A nanobody against an Actinomycetes helix-turn-helix protein

The site on this Actinomycetes helix-turn-helix domain-containing protein poses a problem of mixed chemistry. Leucines and a valine lie among glutamates and exposed backbone, spread over helices and the loops beside them. A binder has to cover the nonpolar surface while supplying partners for any polar groups it takes out of water.

Target sequence: MDVDALNRTIGDEIRAARARLNLSRKELAELSGLSAKTIQRLEGAERSADIVQMNALCEVFGETVADLLGRAVARVRKE

Starting nanobody: QVQLVESGGGSVQAGGSLRLSCAASGTTLSNYNIGWFRQAPGKEREGVAALYTLDGSTYYADSVKGRFTVSLDNAKNTVYLQMNSLKPEDTALYYCAAASPYSRHILYPKLAAYWGQGTQVTVSA

The two are predicted to dock like this:
Amino acid sequence: MDVDALNRTIGDEIRAARARLNLSRKELAELSGLSAKTIQRLEGAERSADIVQMNALCEVFGETVADLLGRAVARVRKE
Amino acid sequence: QVQLVESGGGSVQAGGSLRLSCAASGTTLSNYNIGWFRQAPGKEREGVAALYTLDGSTYYADSVKGRFTVSLDNAKNTVYLQMNSLKPEDTALYYCAAASPYSRHILYPKLAAYWGQGTQVTVSA
């Protein structure tokens, strides 16, 4: 699997989930316990999200880590 | 179609009690985290109580802790808010809301998936 494409796609999924909930990066940072800078870097794929960060984000988004990752993997394989 | 319908609001003198109900149709409430919110005139809507259905834990705002109790009756598909020792500052429109069971932040209004219409509680001095 192209891991750079996967990281970009995960970043896109994070941004999309945040937008779906109409949350600013500041609001998501407050809710997830991550910094706004960290969220920006994850959304832009400047960093890979670790499992703890993914879980914190998914607890805000109201979905499982498996659901988010599953969408991201499916998108990479489709492309 | 998911619907939440609150009932049990009314007027009561300070020190009194009320029990609010939030009945659901079109879904099973034990599959959701449930929050109670209130909005007083001129104020922002605030979360007052939460029930996290996966582990059975509860949360209460400091202003209501020890006076309010949230509970779920699975058989009636209804969540309750028991409000004791009511104060005039508890006067507000009360809402129930349902959020994903995977969300840990159900007292943040933007994260609720479903809302009731609200029921008015008025506490006179």
């Amino acid at each position: 699997m192209d891991v750079d494409a996967l990281n970009r796609t995960i970043g896109d999924e994070i941004r999309a989930a945040r937008a779906r909930l109409n949350l600013s990066r500041k609001e998501l940072a407050e809710l997830s316990g991550l910094s706004a800078k960290t969220i920006q870097r994850l959304e832009g794929a400047e960093r890979s999200a670790d499992i703890v960060q993914m879980n914190a984000l998914c607890e805000v988004f109201g979905e499982t880590v498996a659901d988010l990752l599953g969408r991201a993997v499916a998108r990479v394989r489709k492309e | 179609q998911v619907q939440l319908v609150e009932s049990g609001g009314g007027s009561v003198q300070a020190g009194g009690s009320l029990r609010l109900s939030c009945a659901a149709s079109g879904t099973t409430l034990s599959n959701y985290n449930i929050g109670w919110f209130r909005q007083a005139p001129g104020k922002e809507r605030e979360g007052v109580a939460a029930l996290y259905t996966l582990d059975g834990s509860t949360y209460y705002a400091d202003s209501v802790k020890g006076r309010f109790t949230v509970s779920l009756d699975n058989a009636k598909n209804t969540v309750y808010l028991q409000m004791n020792s009511l104060k005039p500052e508890d006067t507000a429109l009360y809402y129930c809301a349902a959020a994903s069971p995977y969300s840990r932040h159900i007292l943040y209004p933007k994260l609720a998936a479903y809302w009731g219409q609200g029921t008015q509680v008025t506490v006179s001095a």

Numbering runs sequentially along each chain and follows no antibody scheme. All structures and effects on binding here come from computation, with nothing measured in an experiment.

The starting nanobody meets the site through its CDR3 loop. Binder residues from S100 to R104 lie along target E59 and the G62 to T64 loop, while binder H105, Y108, K110 and L111 cover target L21, N22, L23, E27, L31 and V60. Each candidate is made from, and compared with, the parent sequence, meaning the best design so far. Changes always refer to the binder.

1. S103->L and Y108->F alter two CDR3 residues. S103 hydrogen-bonds to the backbone of target E59, while Y108 rests against target L23 and L31 and hydrogen-bonds to E27. Predicted binding is greatly reduced, and the starting sequence stays. No reliable complex emerges, so the cause is uncertain: phenylalanine lacks the hydroxyl that pairs with target E27, and leucine may be too bulky at 103.

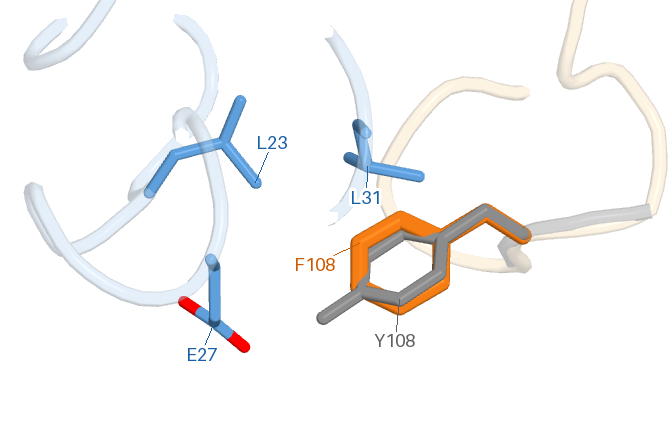
Y108->F beside target L23, E27 and L31, with the old side chain in gray, the new in orange and target residues in blue. Here and below, any dashes link polar atoms that lie close in one sampled model; a bond that most other predictions lack is treated as absent in the text.

2. D55->S in CDR2 and A112->V in CDR3 replace residues that make no consistent contact with the target. The pair is predicted to be beneficial, and both enter the parent sequence. Neither new residue engages the target, while binder S103 loses its bond to target E59 and binder H105 its packing against target V60. The contacts do not explain the gain.

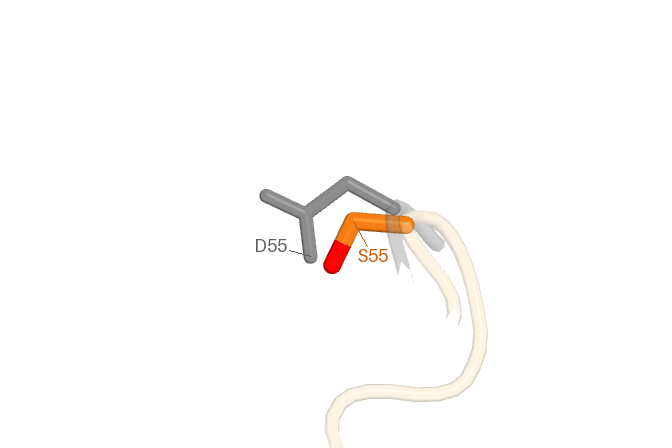
D55->S, with no target residue near enough to draw.

3. S103->I comes with K110->M. S103 now only grazes target E59, V60 and G62, whereas K110 forms a salt bridge with target E27, hydrogen-bonds to the N22 backbone and lies against N22 and L23. Computed binding goes down sharply, and the parent sequence stands. The candidate cannot be placed with confidence. Methionine keeps a long chain but lacks the charged amine, which probably costs both polar links.

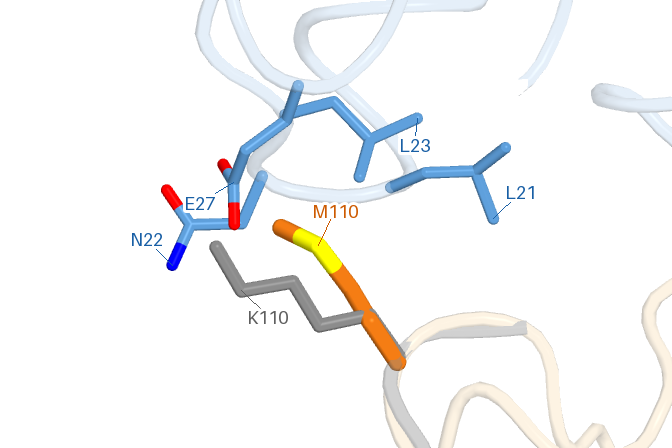
K110->M overlaid on the parent's pose, with target L21, N22, L23 and E27.

4. Y108->R and L111->F change the tyrosine that touches target E27 and L31 and the leucine that sits against target L21 and V60. This candidate is predicted to bind far more weakly and is dropped. Its binding geometry is unresolved. Arginine could in principle pair with glutamate, but it may cover target L31 poorly, and phenylalanine may crowd the space at 111.

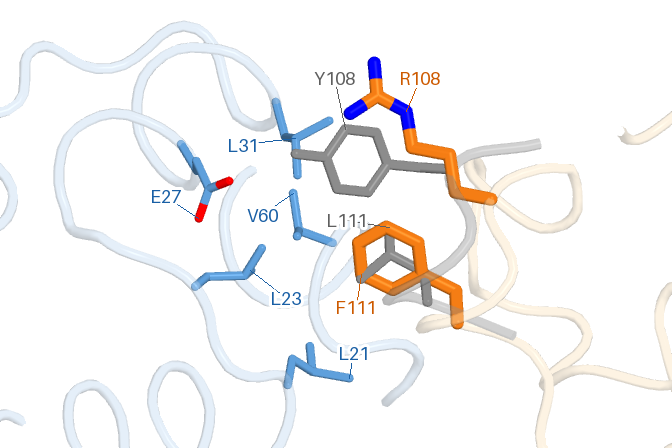
L111->F and Y108->R with target L21, L23, E27, L31 and V60.

5. R104->K, Y108->M and L111->G are made together. R104 lies against target E59 in a backbone-to-backbone hydrogen bond, Y108 meets target E27 and L31, and L111 covers target L21 and V60. The set is predicted to impair binding severely and is not kept. No dependable pose results. Since lysine can make the same backbone bond, losing the tyrosine and leucine side chains seems the likelier cause.

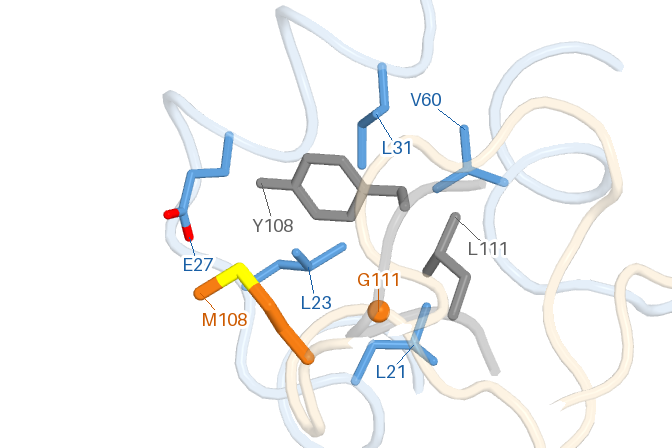
L111->G and Y108->M with target L21, L23, E27, L31 and V60.

6. P101->I, S103->A and A113->L all fall in CDR3. P101 and A113 have no steady partner on the target, and S103 brushes target E59, V60 and G62. Predicted binding is improved, and all three are carried forward. A103 skims target E59 and G62, I101 and L113 make no lasting contact, and binder K110 stops packing against target N22. An effect on loop shape is possible, but the contacts offer no explanation and single out no change.

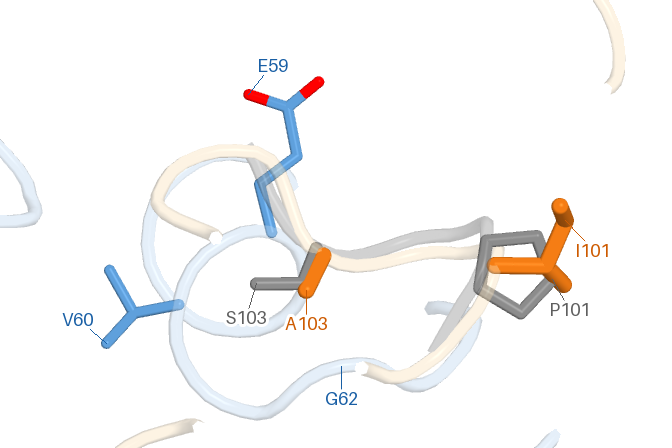
S103->A and P101->I with target E59, V60 and G62.

7. A103->G, Y108->F and K110->H alter a light contact with target E59 and G62, along with both binder partners of target E27. Computed binding falls steeply, leaving the parent sequence in place. The model settles on no clear arrangement. Phenylalanine has no hydroxyl, and histidine is shorter than lysine and mostly uncharged, so target E27 plausibly loses both interactions.

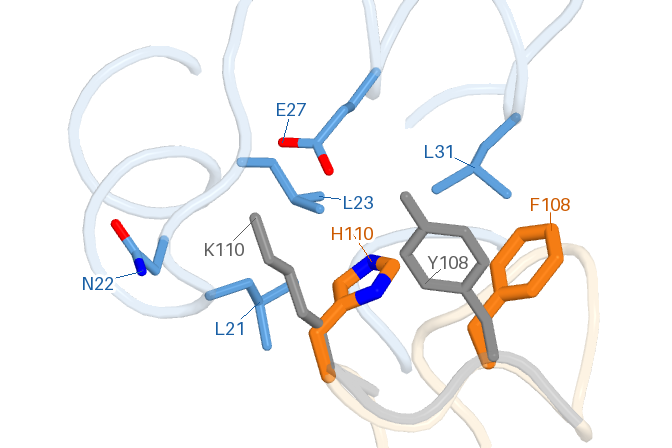
K110->H and Y108->F overlaid on the parent's pose, with target L21, N22, L23, E27 and L31.

8. S100->V joins Y108->M and K110->R. S100 sits against target G62 and hydrogen-bonds to its backbone, while Y108 and K110 converge on target E27. The combination is predicted to be strongly deleterious and is discarded. There is no trustworthy structure to inspect. Arginine preserves the positive charge, but that may not make up for its different shape or for the hydroxyls removed at 100 and 108.

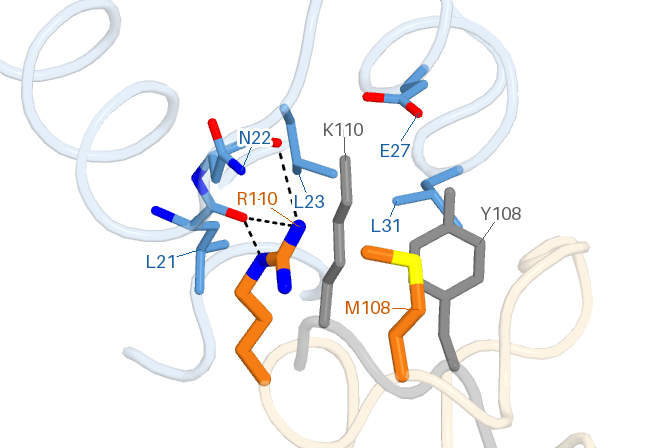
K110->R and Y108->M with target L21, N22, L23, E27 and L31.

9. S100->R and Y108->H replace the residues that hydrogen-bond to the target's G62 backbone and E27, respectively. Predicted binding is much reduced, so neither is retained. R100 still lies against target G62 and H108 against target L31, but both hydrogen bonds are gone. This suggests that touching the same surface is not enough when the polar groups no longer line up.

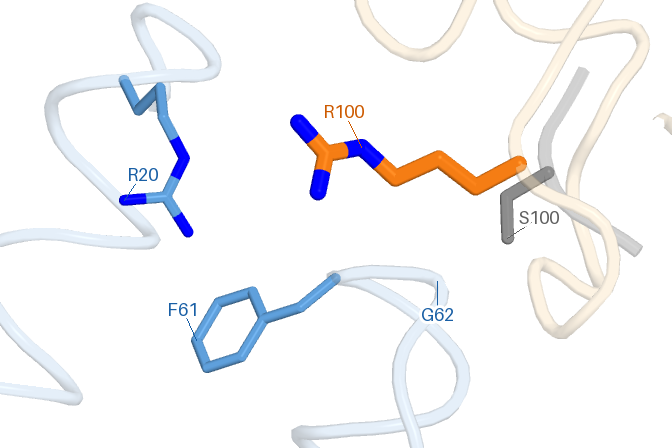
S100->R with target R20, F61 and G62.

10. H105->F and Y108->F swap two polar rings for nonpolar ones. H105 touches target L31 and hydrogen-bonds to its backbone, while Y108 touches that leucine and bonds to target E27. The candidate is predicted to bind much more weakly and is set aside. F105 contacts target L31 and V60, and F108 contacts target L23 and L31. The broader nonpolar contact apparently cannot repay the lost hydrogen bonds.

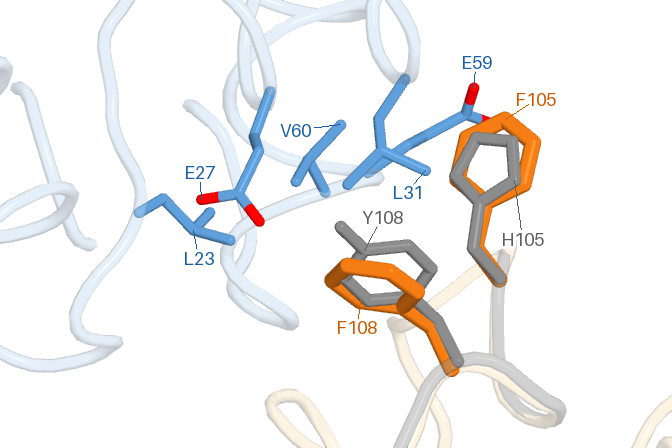
H105->F and Y108->F with target L23, E27, L31, E59 and V60.

11. Y108->N is paired with L111->F. In the parent sequence, Y108 spans target E27 and L31, and L111 leans on target L21. Computed binding drops a long way, and both changes are left behind. The pose is uncertain. Asparagine can donate a hydrogen bond but is probably too short to stand in for tyrosine, and phenylalanine may again fit poorly at 111.

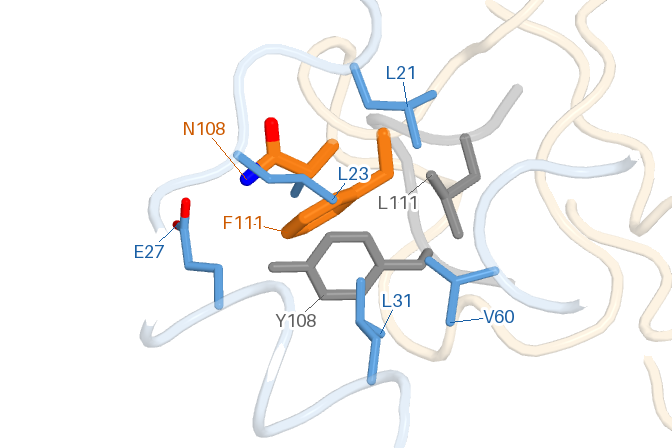
L111->F and Y108->N with target L21, L23, E27, L31 and V60.

12. A99->G and A103->E change two CDR3 alanines, the first without a regular target contact and the second just reaching target E59 and G62. They are predicted to impair binding, and the parent sequence holds. E103 packs against target V60, and binder R104 gains a salt bridge to target E59. These gains may be outweighed by placing an acid near an acidic surface, or by glycine loosening the loop.

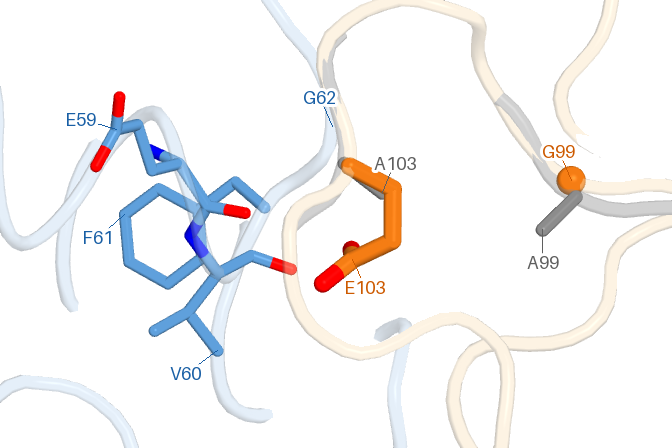
A103->E and A99->G with target E59, V60, F61 and G62.

13. A103->Y and H105->F replace the alanine close to target E59 and G62 and the histidine bonded to the target L31 backbone. Predicted binding is heavily reduced, and the candidate goes no further. No convincing complex is found. Tyrosine may be too large so near the target's main chain, and phenylalanine cannot reproduce the hydrogen bonding of a histidine ring.

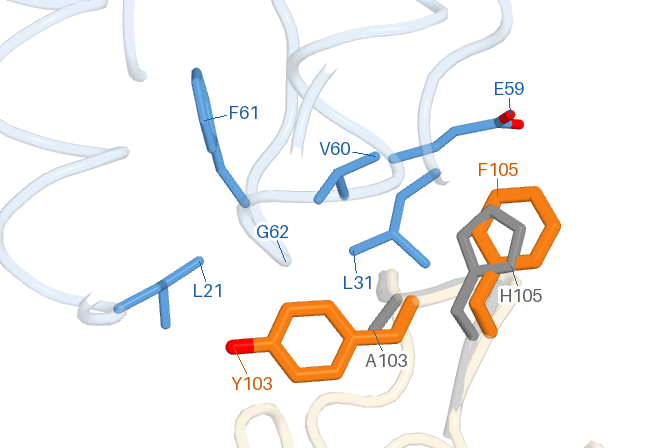
A103->Y and H105->F with target L21, L31, E59, V60, F61 and G62.

14. Y102->H and L111->V shrink two CDR3 side chains. Y102 lies across target G62, E63 and T64, and L111 contacts target L21. This candidate is predicted to bind more tightly and becomes the parent sequence. H102 covers the same loop residues, while V111 only brushes target V60. Histidine may suit the polar loop better, and full packing at 111 appears dispensable, but the two effects cannot be separated.

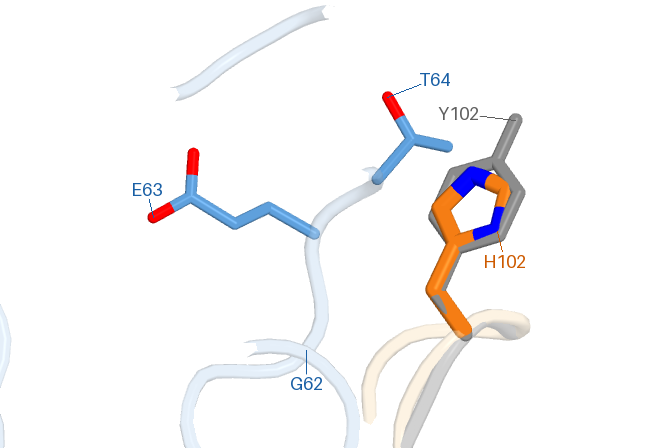
Y102->H with target G62, E63 and T64.

15. A103->I accompanies Y108->N. A103 makes glancing contact with target E59 and G62, and Y108 rests on target L23 and L31 while bonding to E27. The changes are predicted to be highly deleterious and are not adopted. With no reliable pose, the likely reasons are a branched side chain crowding position 103 and an amide that lacks tyrosine's reach.

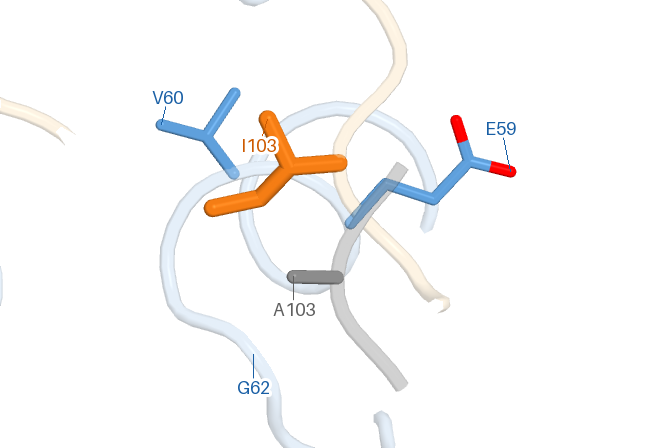
A103->I with target E59, V60 and G62.

16. S100->G, R104->Y and Y108->I affect residues that hydrogen-bond to the target's G62 backbone, E59 backbone and E27, in that order. Computed binding goes down markedly, and the parent sequence remains. The nanobody's placement is unclear. Isoleucine's side chain cannot bond to target E27, and the other two changes may disturb the stretch of CDR3 that follows the target backbone.

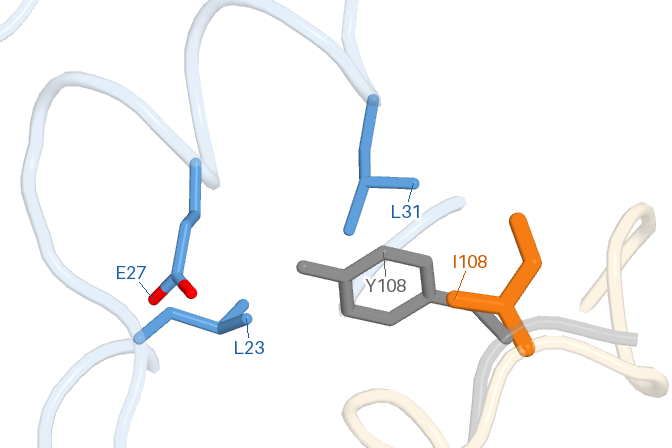
Y108->I with target L23, E27 and L31.

17. H102->L and H105->G replace two histidines. H102 covers target G62, E63 and T64, while H105 touches target L31 and V60 and bonds to the L31 backbone. The pair is predicted to impair binding greatly and is rejected. New contacts cannot be assigned. Glycine presumably gives up the side-chain interactions at 105, and leucine may be a poor match for the target's polar loop.

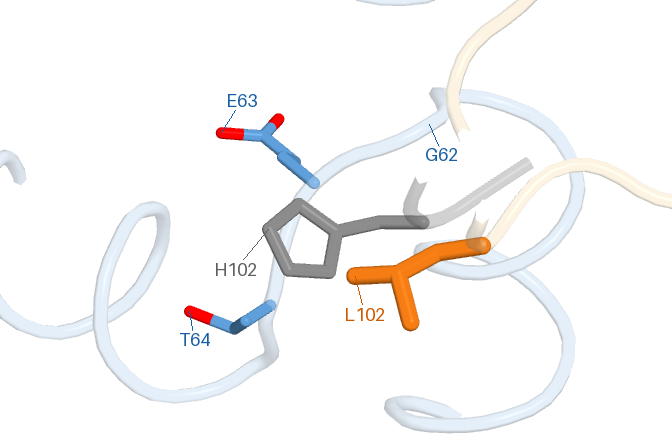
H102->L with target G62, E63 and T64.

18. S100->R, H102->R and H105->Y lengthen three side chains. S100 bonds to the target G62 backbone, H102 lies along target G62 to T64, and H105 meets target L31 and V60. The candidate is predicted to bind far more weakly, and none of its changes is kept. No well-defined complex appears. The larger residues may overshoot backbone partners that serine and histidine reach at close range.

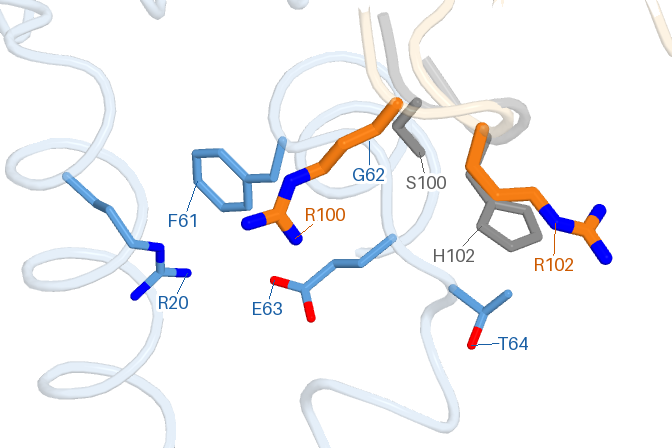
H102->R and S100->R with target R20, F61, G62, E63 and T64.

The best design overall is candidate 14, which carries D55->S, P101->I, Y102->H, S103->A, L111->V, A112->V and A113->L. It is predicted to bind far more tightly than the starting nanobody, with moderate confidence in the modelled interface.

Final sequence: QVQLVESGGGSVQAGGSLRLSCAASGTTLSNYNIGWFRQAPGKEREGVAALYTLSGSTYYADSVKGRFTVSLDNAKNTVYLQMNSLKPEDTALYYCAAASIHARHILYPKVVLYWGQGTQVTVSA

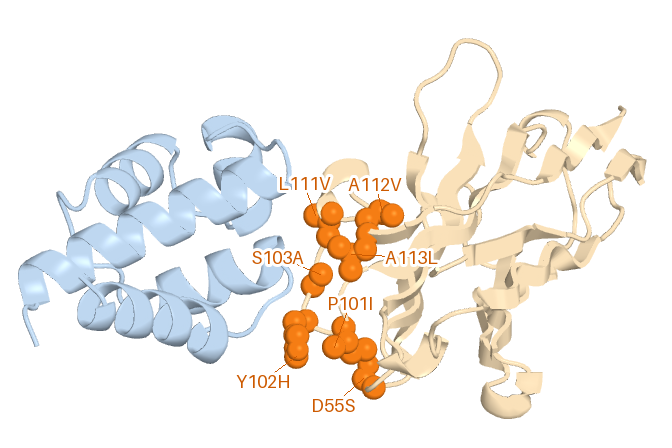
The whole final complex, with the target in pale blue, the binder in pale orange and side chains that differ from the start as orange spheres.

The predictions favor a CDR3 whose residues combine packing with well-placed hydrogen bonds. Binder Y108 lays its ring on target L23 and L31 and bonds to E27. Binder K110 forms a salt bridge with that glutamate and bonds to the target N22 backbone. Binder S100, R104 and H105 hold the target backbone at G62, E59 and L31, respectively. The preferred set is thus a small hydroxyl at 100, a compact polar ring at 105, tyrosine at 108 and lysine at 110. R104 bonds through its main chain, so its side-chain requirement is less clear.

Around this core, the predictions favor histidine at binder position 102 over the target's G62 to T64 loop, alanine at 103 and a modest aliphatic residue at 111. Every predicted gain leaves the five core residues intact, and several retained changes make no steady target contact.

The predictions argue against trading hydrogen bonds for extra nonpolar contact, putting bulky or acidic residues at binder position 103, and using phenylalanine or glycine at 111. Every candidate that replaces Y108, K110, H105 or S100 is predicted to bind far more weakly, with Y108 the most widely sampled. No change is tested alone, however, so these preferences are inferences from combinations.